# Reading a minibinder's interface, side chain by side chain

The surface covered by the binder was mostly helical, rich in arginine and bordered by short strands. It belonged to a Dam-replacing protein HTH domain-containing protein from Moraxellaceae, and a 91-residue minibinder faced it with two helices.

Target sequence: MAEQTDQQAEYLEMRGLDDQHYQGLILEYLRKFKQAKRADFEKLLIDKLPQILDEDQRRHRVRNLLQKMRRDGLVEAKGLTWYLKKS

Starting binder: HHHHHHGGGSTEEERIIRMIIKMMIEILEQIEESLEELLKEIVRKLMKKMKKKGKSEKERKKVKHYVYKIFDVIFDYLERILNKLYELLNQ

The two are predicted to dock like this:
């Protein structure tokens, strides 16, 4: 089981499962604080994203999370500010 | 608003406009995904080439950073456009 090759496979699996985790953190933050900018989510996730990612990759990952959440109807944006999608 | 939401004489125009917005969103999201793949491929190819040419890790990270900066500009514009289109669709 877990070797260097397994670390890469685990990283890819972790992207899928961890997307759900990170999205949960984003939703929880928005439930509490009502609104946020992308930078707020970057700060929220800075210690939770894989440490192998550098600053550019972390920023890109947060952008991708928000894009997917918008597509899935979980969040919405007005200008540069993100909110929970009203339902 | 659970009473009727039809716009009288302009319902067909509203339906057409919403259809156009949905199509624009779909196409722009496809473009966004393609650009994400392009970014990854450009970074991968540049890092591999620079490593073969003996460039230091510091030099390689600097070039990677500039590639990300260029793409950040592109993604920022796409994000703003898509967020606006979703706003219009949700009104």
């Amino acid at each position: 089981m877990a070797e260097q090759t397994d670390q890469q496979a685990e990283y890819l699996e972790m992207r899928g499962l961890d997307d759900q985790h990170y999205q949960g953190l984003i939703l929880e933050y928005l439930r509490k604080f009502k609104q946020a900018k992308r930078a707020d989510f970057e700060k929220l996730l800075i210690d939770k994203l894989p440490q192998i990612l550098d600053e550019d990759q972390r920023r890109h990952r947060v952008r991708n999370l928000l894009q997917k959440m918008r597509r899935d109807g979980l969040v919405e944006a007005k200008g540069l500010t993100w909110y929970l999608k009203k339902s | 608003h659970h009473h009727h939401h039809h716009g009288g004489g302009s319902t067909e125009e509203e339906r057409i406009i919403r259809m156009i917005i949905k199509m624009m969103i779909e196409i722009l999201e496809q473009i966004e995904e393609s650009l994400e793949e392009l970014l990854k491929e450009i970074v991968r190819k540049l890092m591999k080439k620079m490593k073969k040419k003996g460039k230091s890790e510091k030099e390689r990270k600097k070039v990677k950073h500039y590639v990300y900066k260029i793409f950040d500009v592109i993604f920022d514009y796409l994000e703003r456009i898509l967020n606006k289109l979703y706003e219009l669709l949700n009104q």

Structures and outcomes alike were computed, with each effect judged from a modelled interface and none measured. Every variant was built on the running best and compared with it, and all substitutions were in the binder.

## 1. Positions 68, 76 and 83

Glutamine in place of Tyr68, tyrosine in place of Asp76 and phenylalanine in place of Asn83, all in helix 2, brought a large predicted loss. The old side chains had touched target Asp56 and His60, formed salt bridges with Arg38 and Arg63, and hydrogen-bonded to Arg70, respectively. The variant could not be placed reliably, leaving its contacts unknown.

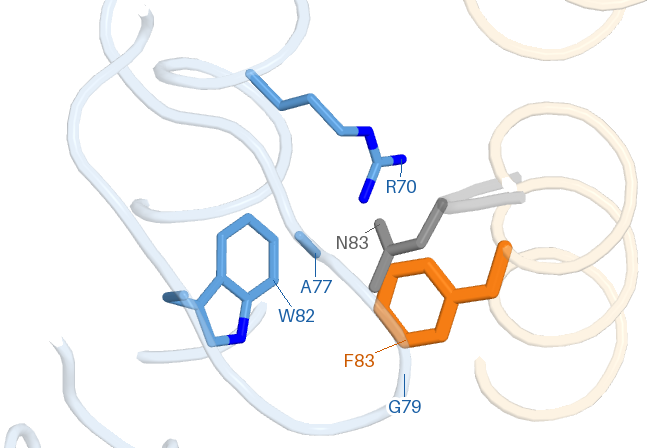
Phenylalanine (orange) in place of Asn83 (gray), with target Arg70, Ala77, Gly79 and Trp82 (blue). Dashes in these pictures mark polar contacts in a single prediction; the text goes by what most predictions agree on, which may be fewer bonds.

## 2. Positions 32 and 36

In helix 1, glutamine in place of Glu32 and tyrosine in place of Glu36 left predicted affinity about level. Gln32 lost the salt bridge to target Arg70 but still hydrogen-bonded to Gln67, while Tyr36 leaned on target Asn64. The starting design remained the running best.

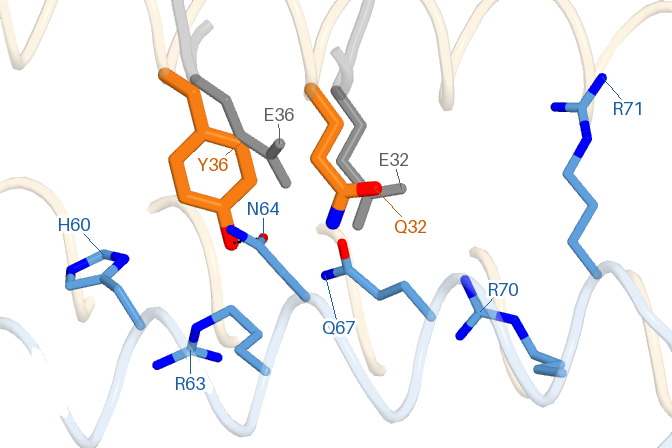
Gln32 and Tyr36 with target Asn64, Gln67 and Arg70.

## 3. Positions 32, 33 and 68

With alanine in place of Glu32, tyrosine in place of Glu33 and phenylalanine in place of Tyr68, predicted binding hardly changed. Neither helix 1 replacement held on to the target, suggesting that Glu32's contacts were dispensable. Phe68 kept a ring against target Asp56 and His60 and also reached Gln57.

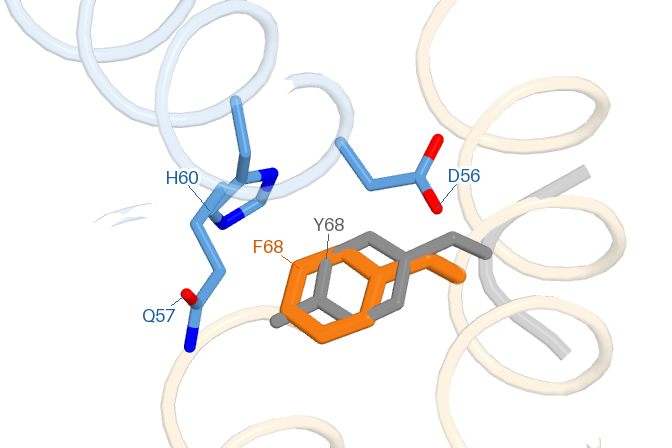
Phe68 with target Asp56, Gln57 and His60.

## 4. Positions 29, 68 and 83

Predicted binding was much weaker with glutamine in place of Glu29, tryptophan in place of Tyr68 and glutamine in place of Asn83. Gln29, in helix 1, lost the salt bridge to target Arg70, and Gln83 left that arginine for the backbone of Leu80. Trp68 covered target Asp56, Gln57 and His60. The whole binder shifted, obscuring any single cause.

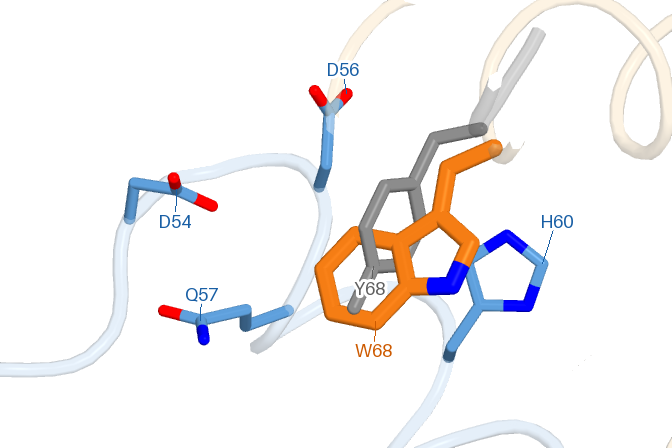
Trp68 with target Asp54, Asp56, Gln57 and His60.

## 5. Positions 29 and 32

Aspartate in place of Glu29 and asparagine in place of Glu32 made little predicted difference. Both shorter side chains gave up salt bridges to target Arg70, although Asn32 still hydrogen-bonded to Gln67. A new hydrogen bond from binder Glu36 to target Asn64 may have compensated.

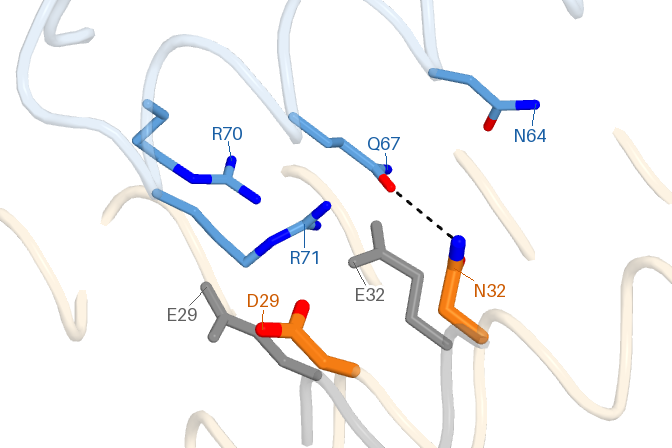
Asp29 and Asn32 with target Gln67, Arg70 and Arg71.

## 6. Positions 39 and 68

Serine in place of Leu39 and histidine in place of Tyr68 were expected to hurt. Leu39, in helix 1, had grazed target His60, and neither replacement reached that residue. Binder Phe75 also left it, while Asp76 and Glu79 lost their salt bridges to target Arg63. The smaller side chains may have loosened this patch.

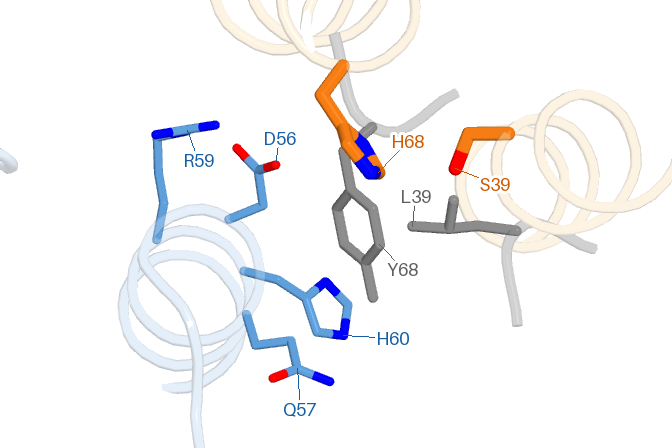
Ser39 and His68 with target Asp56, Gln57, Arg59 and His60.

## 7. Positions 39, 82 and 86

Predicted affinity decreased sharply with histidine in place of Leu39, lysine in place of Leu82 and phenylalanine in place of Tyr86. Positions 39 and 86 kept similar contacts. Late in helix 2, Leu82 had rested against target Arg70; lysine hydrogen-bonded to Gln67 but set a positive charge beside that arginine, making repulsion a plausible cause.

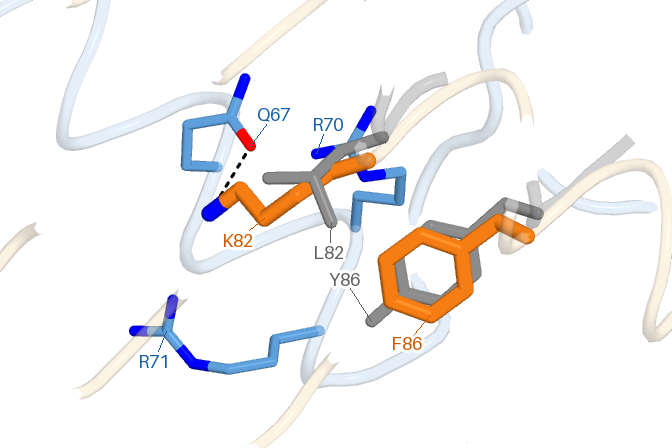
Lys82 and Phe86 with target Gln67, Arg70 and Arg71.

## 8. Positions 40 and 68

Tyrosine in place of Lys40 and tryptophan in place of Tyr68 produced a predicted gain. The lysine, in helix 1, had lacked a lasting partner, whereas Tyr40 met target Tyr11, and binder Arg44 now reached target Gln4. Trp68 added target Gln57, as it had in variant 4, so the wider footprint of helix 1 may have mattered more. This became the running best.

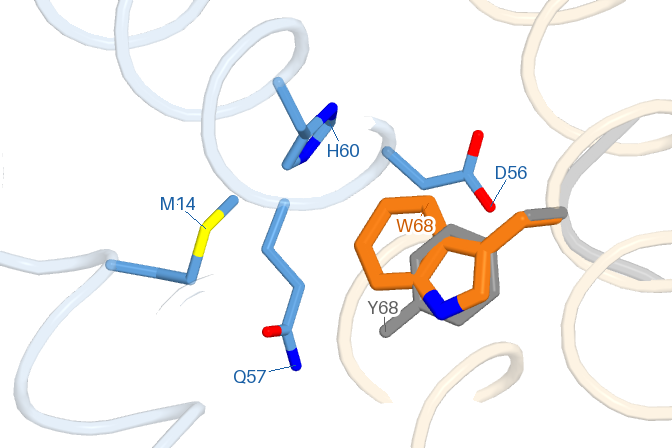
Trp68 with target Met14, Asp56, Gln57 and His60, the old binder overlaid on the new pose.

## 9. Positions 44 and 76

With valine in place of Arg44 and histidine in place of Asp76, predicted affinity was lower. Val44 lost touch with target Gln4, and His76 only skimmed target Arg38 and Arg63. Histidine cannot supply the negative charge that had paired with those arginines, which probably contributed.

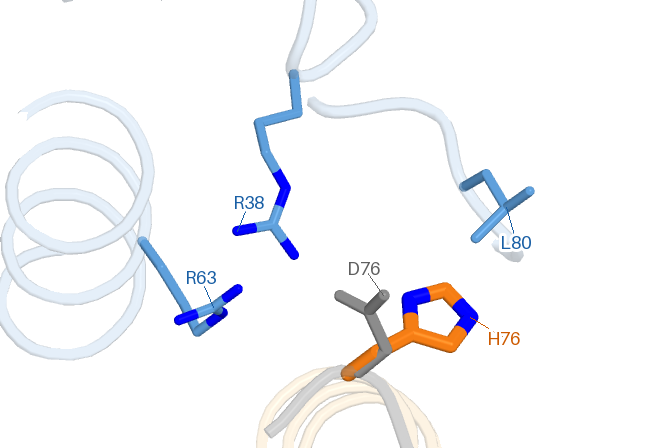
His76 with target Arg38, Arg63 and Leu80.

## 10. Positions 36, 64 and 90

A large predicted loss followed serine in place of Glu36, phenylalanine in place of Lys64 and glutamine in place of Asn90. Ser36 reduced a salt bridge with target Arg15 to a hydrogen bond. In helix 2, Phe64 gave up the salt bridge to target Asp54, and Gln90 switched from target Lys85 to Glu76. The binder moved, perhaps because those charge pairs had helped position it.

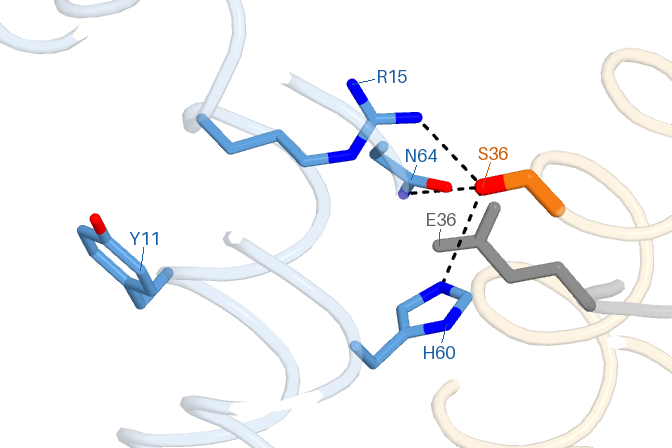
Ser36 with target Tyr11, Arg15, His60 and Asn64.

## 11. Positions 40 and 79

Leucine in place of Tyr40 and leucine in place of Glu79 were roughly neutral for predicted binding. Leu40 only brushed target Tyr11. Leu79, in helix 2, stayed against target Trp82 but lost the salt bridges to Arg38 and Arg63. The binder settled differently, and new salt bridges from its Glu29 and Glu32 to target Arg70 possibly offset this.

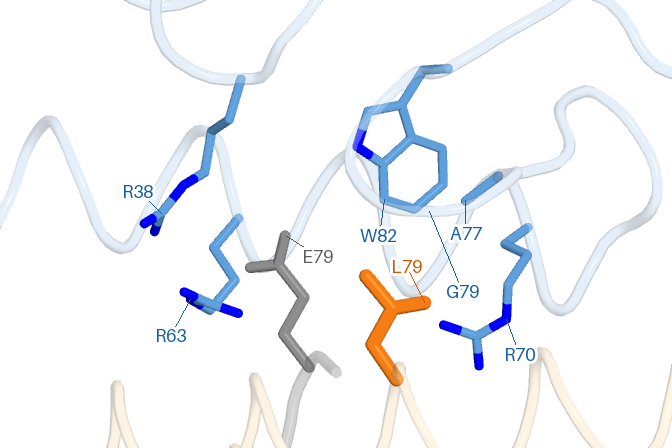
Leu79 with target Arg38, Arg63 and Trp82.

## 12. Positions 29 and 79

Glycine in place of Glu29 and isoleucine in place of Glu79 were expected to hurt badly. Gly29 lost a faint contact with target Arg70 and Arg71. Ile79 lost the salt bridges and, unlike leucine, also left target Trp82, lying against Arg63 and Gln67. Glycine and β-branched isoleucine are poorer helix formers than glutamate, which may have added to the cost.

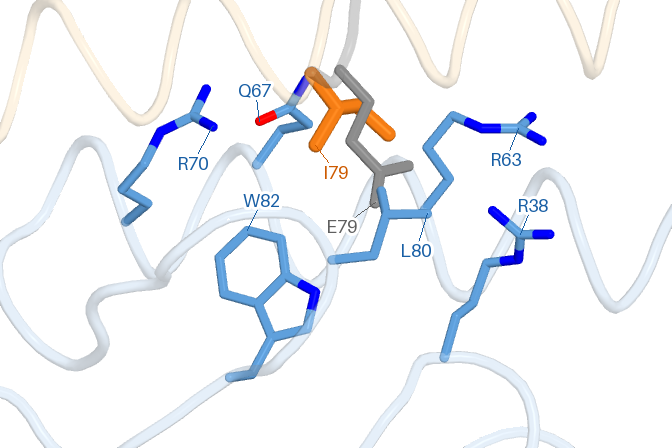
Ile79 with target Arg38, Arg63, Gln67 and Trp82.

## 13. Positions 44, 83 and 86

The variant with valine in place of Arg44, glutamine in place of Asn83 and tryptophan in place of Tyr86 had far lower predicted affinity. Val44 touched target Gln7 instead of Gln4, and Trp86 kept target Arg70 but lost Arg71. Gln83 again turned from target Arg70 to backbone, this time at Gly79, hinting that the longer amide fitted poorly.

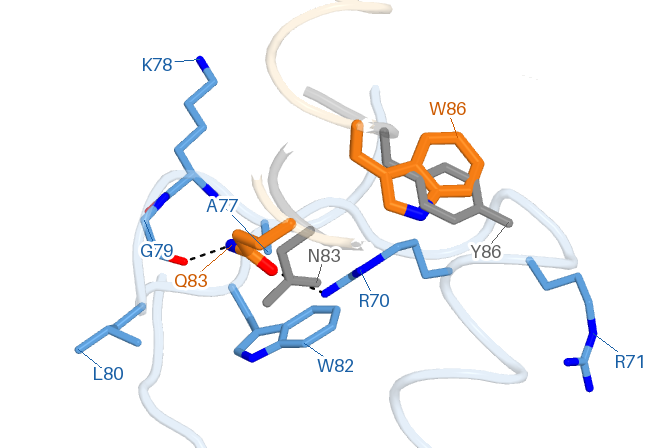
Gln83 and Trp86 with target Arg70, Arg71, Ala77 and Gly79.

## 14. Positions 32, 44 and 87

Predicted binding held about steady with leucine in place of Glu32, glutamate in place of Arg44 and glutamine in place of Glu87. Leu32 could not hydrogen-bond to target Gln67, Glu44 scarcely reached target Gln4, and Gln87 stayed marginal near target Lys78. Binder Glu29 regained its salt bridge to target Arg70. None of the replaced side chains seemed essential.

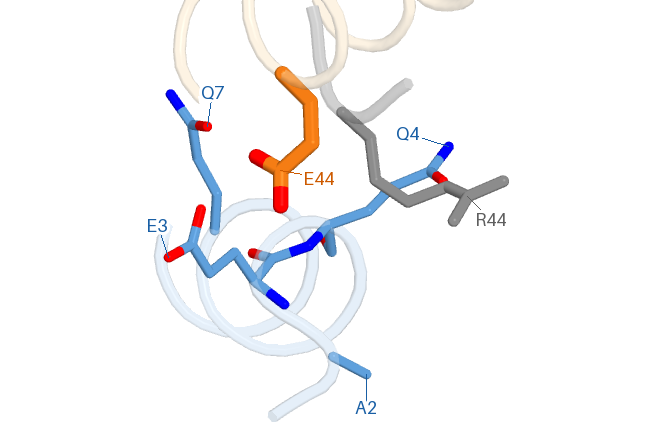
Glu44 with target Glu3, Gln4 and Gln7.

## 15. Positions 29 and 36

Lysine in place of Glu29 and aspartate in place of Glu36 made predicted binding much weaker. Lys29 brought a positive charge close to target Arg71, a likely source of repulsion. Shorter Asp36 hydrogen-bonded to target His60 but lost Arg15 and Asn64, and binder Tyr40 and Arg44 lost their partners too.

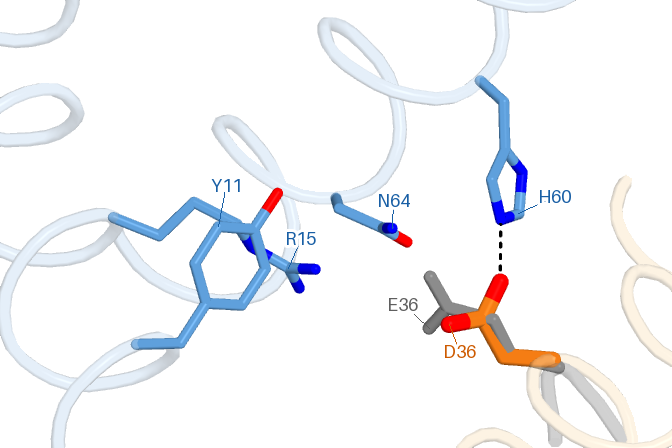
Asp36 with target Tyr11, Arg15, His60 and Asn64.

## 16. Positions 32 and 75

Predicted affinity decreased with asparagine in place of Glu32 and arginine in place of Phe75. Asn32 touched target Gln67 without a hydrogen bond. In mid-helix 2, Phe75 had covered target His60 and Arg63; arginine left His60 while hydrogen-bonding to Asn64 and Gln67. Since Asn32 had been tolerated in variant 5, exchanging the ring for a charge seemed the likelier cause.

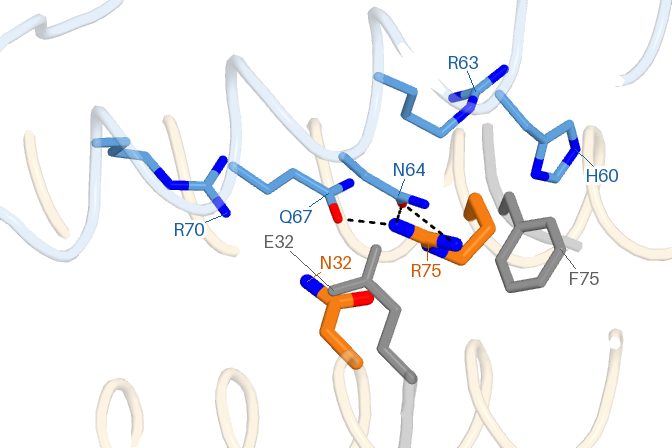
Asn32 and Arg75 with target His60, Arg63, Asn64 and Gln67.

## 17. Positions 36, 37 and 68

With asparagine in place of Glu36, arginine in place of Glu37 and tyrosine in place of Trp68, predicted binding was stronger. Asn36 gave up target Arg15 and Asn64 but hydrogen-bonded to His60 and Gln67. Position 37 still had no stable partner. Tyr68 kept tryptophan's contacts and added a hydrogen bond to target Glu13.

Binder Glu29 and Glu32 paired with target Arg70, and Glu33 with Arg71. This polar network may have outweighed Tyr40's departure from target Tyr11 and Asn83's lost hydrogen bond. The variant became the running best.

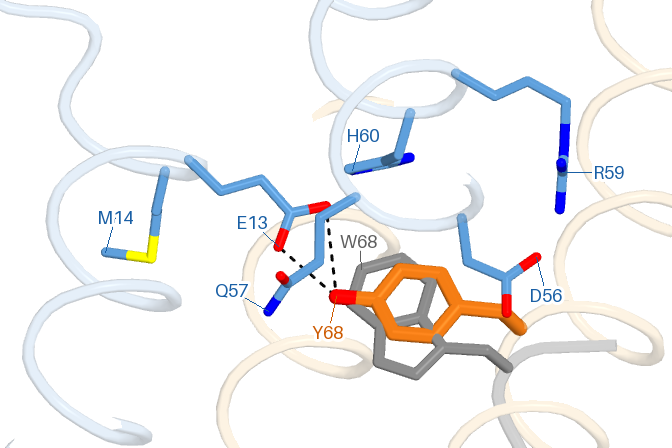
Tyr68 with target Glu13, Asp56, Gln57 and His60.

## 18. Positions 32, 80 and 82

Phenylalanine in place of Glu32, glutamate in place of Arg80 and lysine in place of Leu82 led to a predicted loss. Phe32 lost target Gln67, Arg70 and Arg71, and the salt bridges from binder Glu29 and Glu33 vanished. Position 80, in helix 2, stayed off the interface. Lys82 again crowded target Arg70 with like charge, as in variant 7.

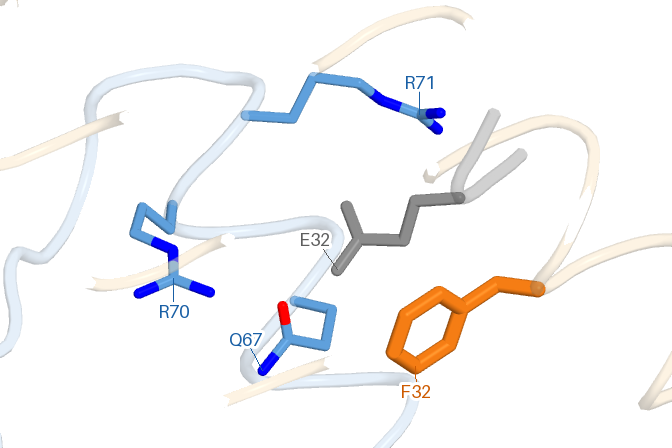
Phe32 with target Gln67, Arg70 and Arg71.

## What the predictions favor

The best design was variant 17, with a confidently modelled interface and far higher predicted affinity than the start.

Final binder: HHHHHHGGGSTEEERIIRMIIKMMIEILEQIEESLNRLLYEIVRKLMKKMKKKGKSEKERKKVKHYVYKIFDVIFDYLERILNKLYELLNQ

It carried Asn36, Arg37 and Tyr40, the last now against target Glu10 and Met14, while position 68 had returned to tyrosine.

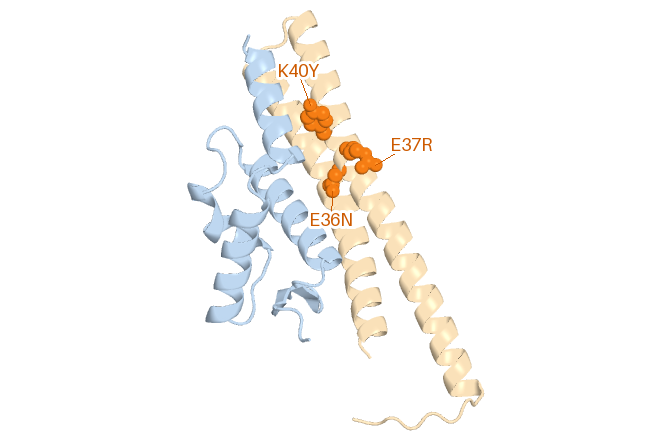
The final complex, with the target pale blue, the binder pale orange and side chains differing from the start as orange spheres.

Because substitutions came in groups, individual preferences remained inferences. The predictions favored acids facing the target's arginines: binder Asp72, Asp76 and Glu79 around Arg38, Arg59 and Arg63, and Glu29, Glu32 and Glu33 by Arg70 and Arg71. Of those tested, position 32 was forgiving, and position 79 accepted leucine that stayed against target Trp82.

They also favored aromatic rings at binder positions 68 and 75 over target His60, tyrosine at 40, a neutral amide at 36, Lys64 opposite target Asp54, and Leu82, Asn83 and Tyr86 around target Arg70 and Ala77. The changes to avoid, all found in variants with weaker predicted binding, were positive charge at binder positions 29, 75 or 82, removal of the acid at 76, and longer side chains at 83.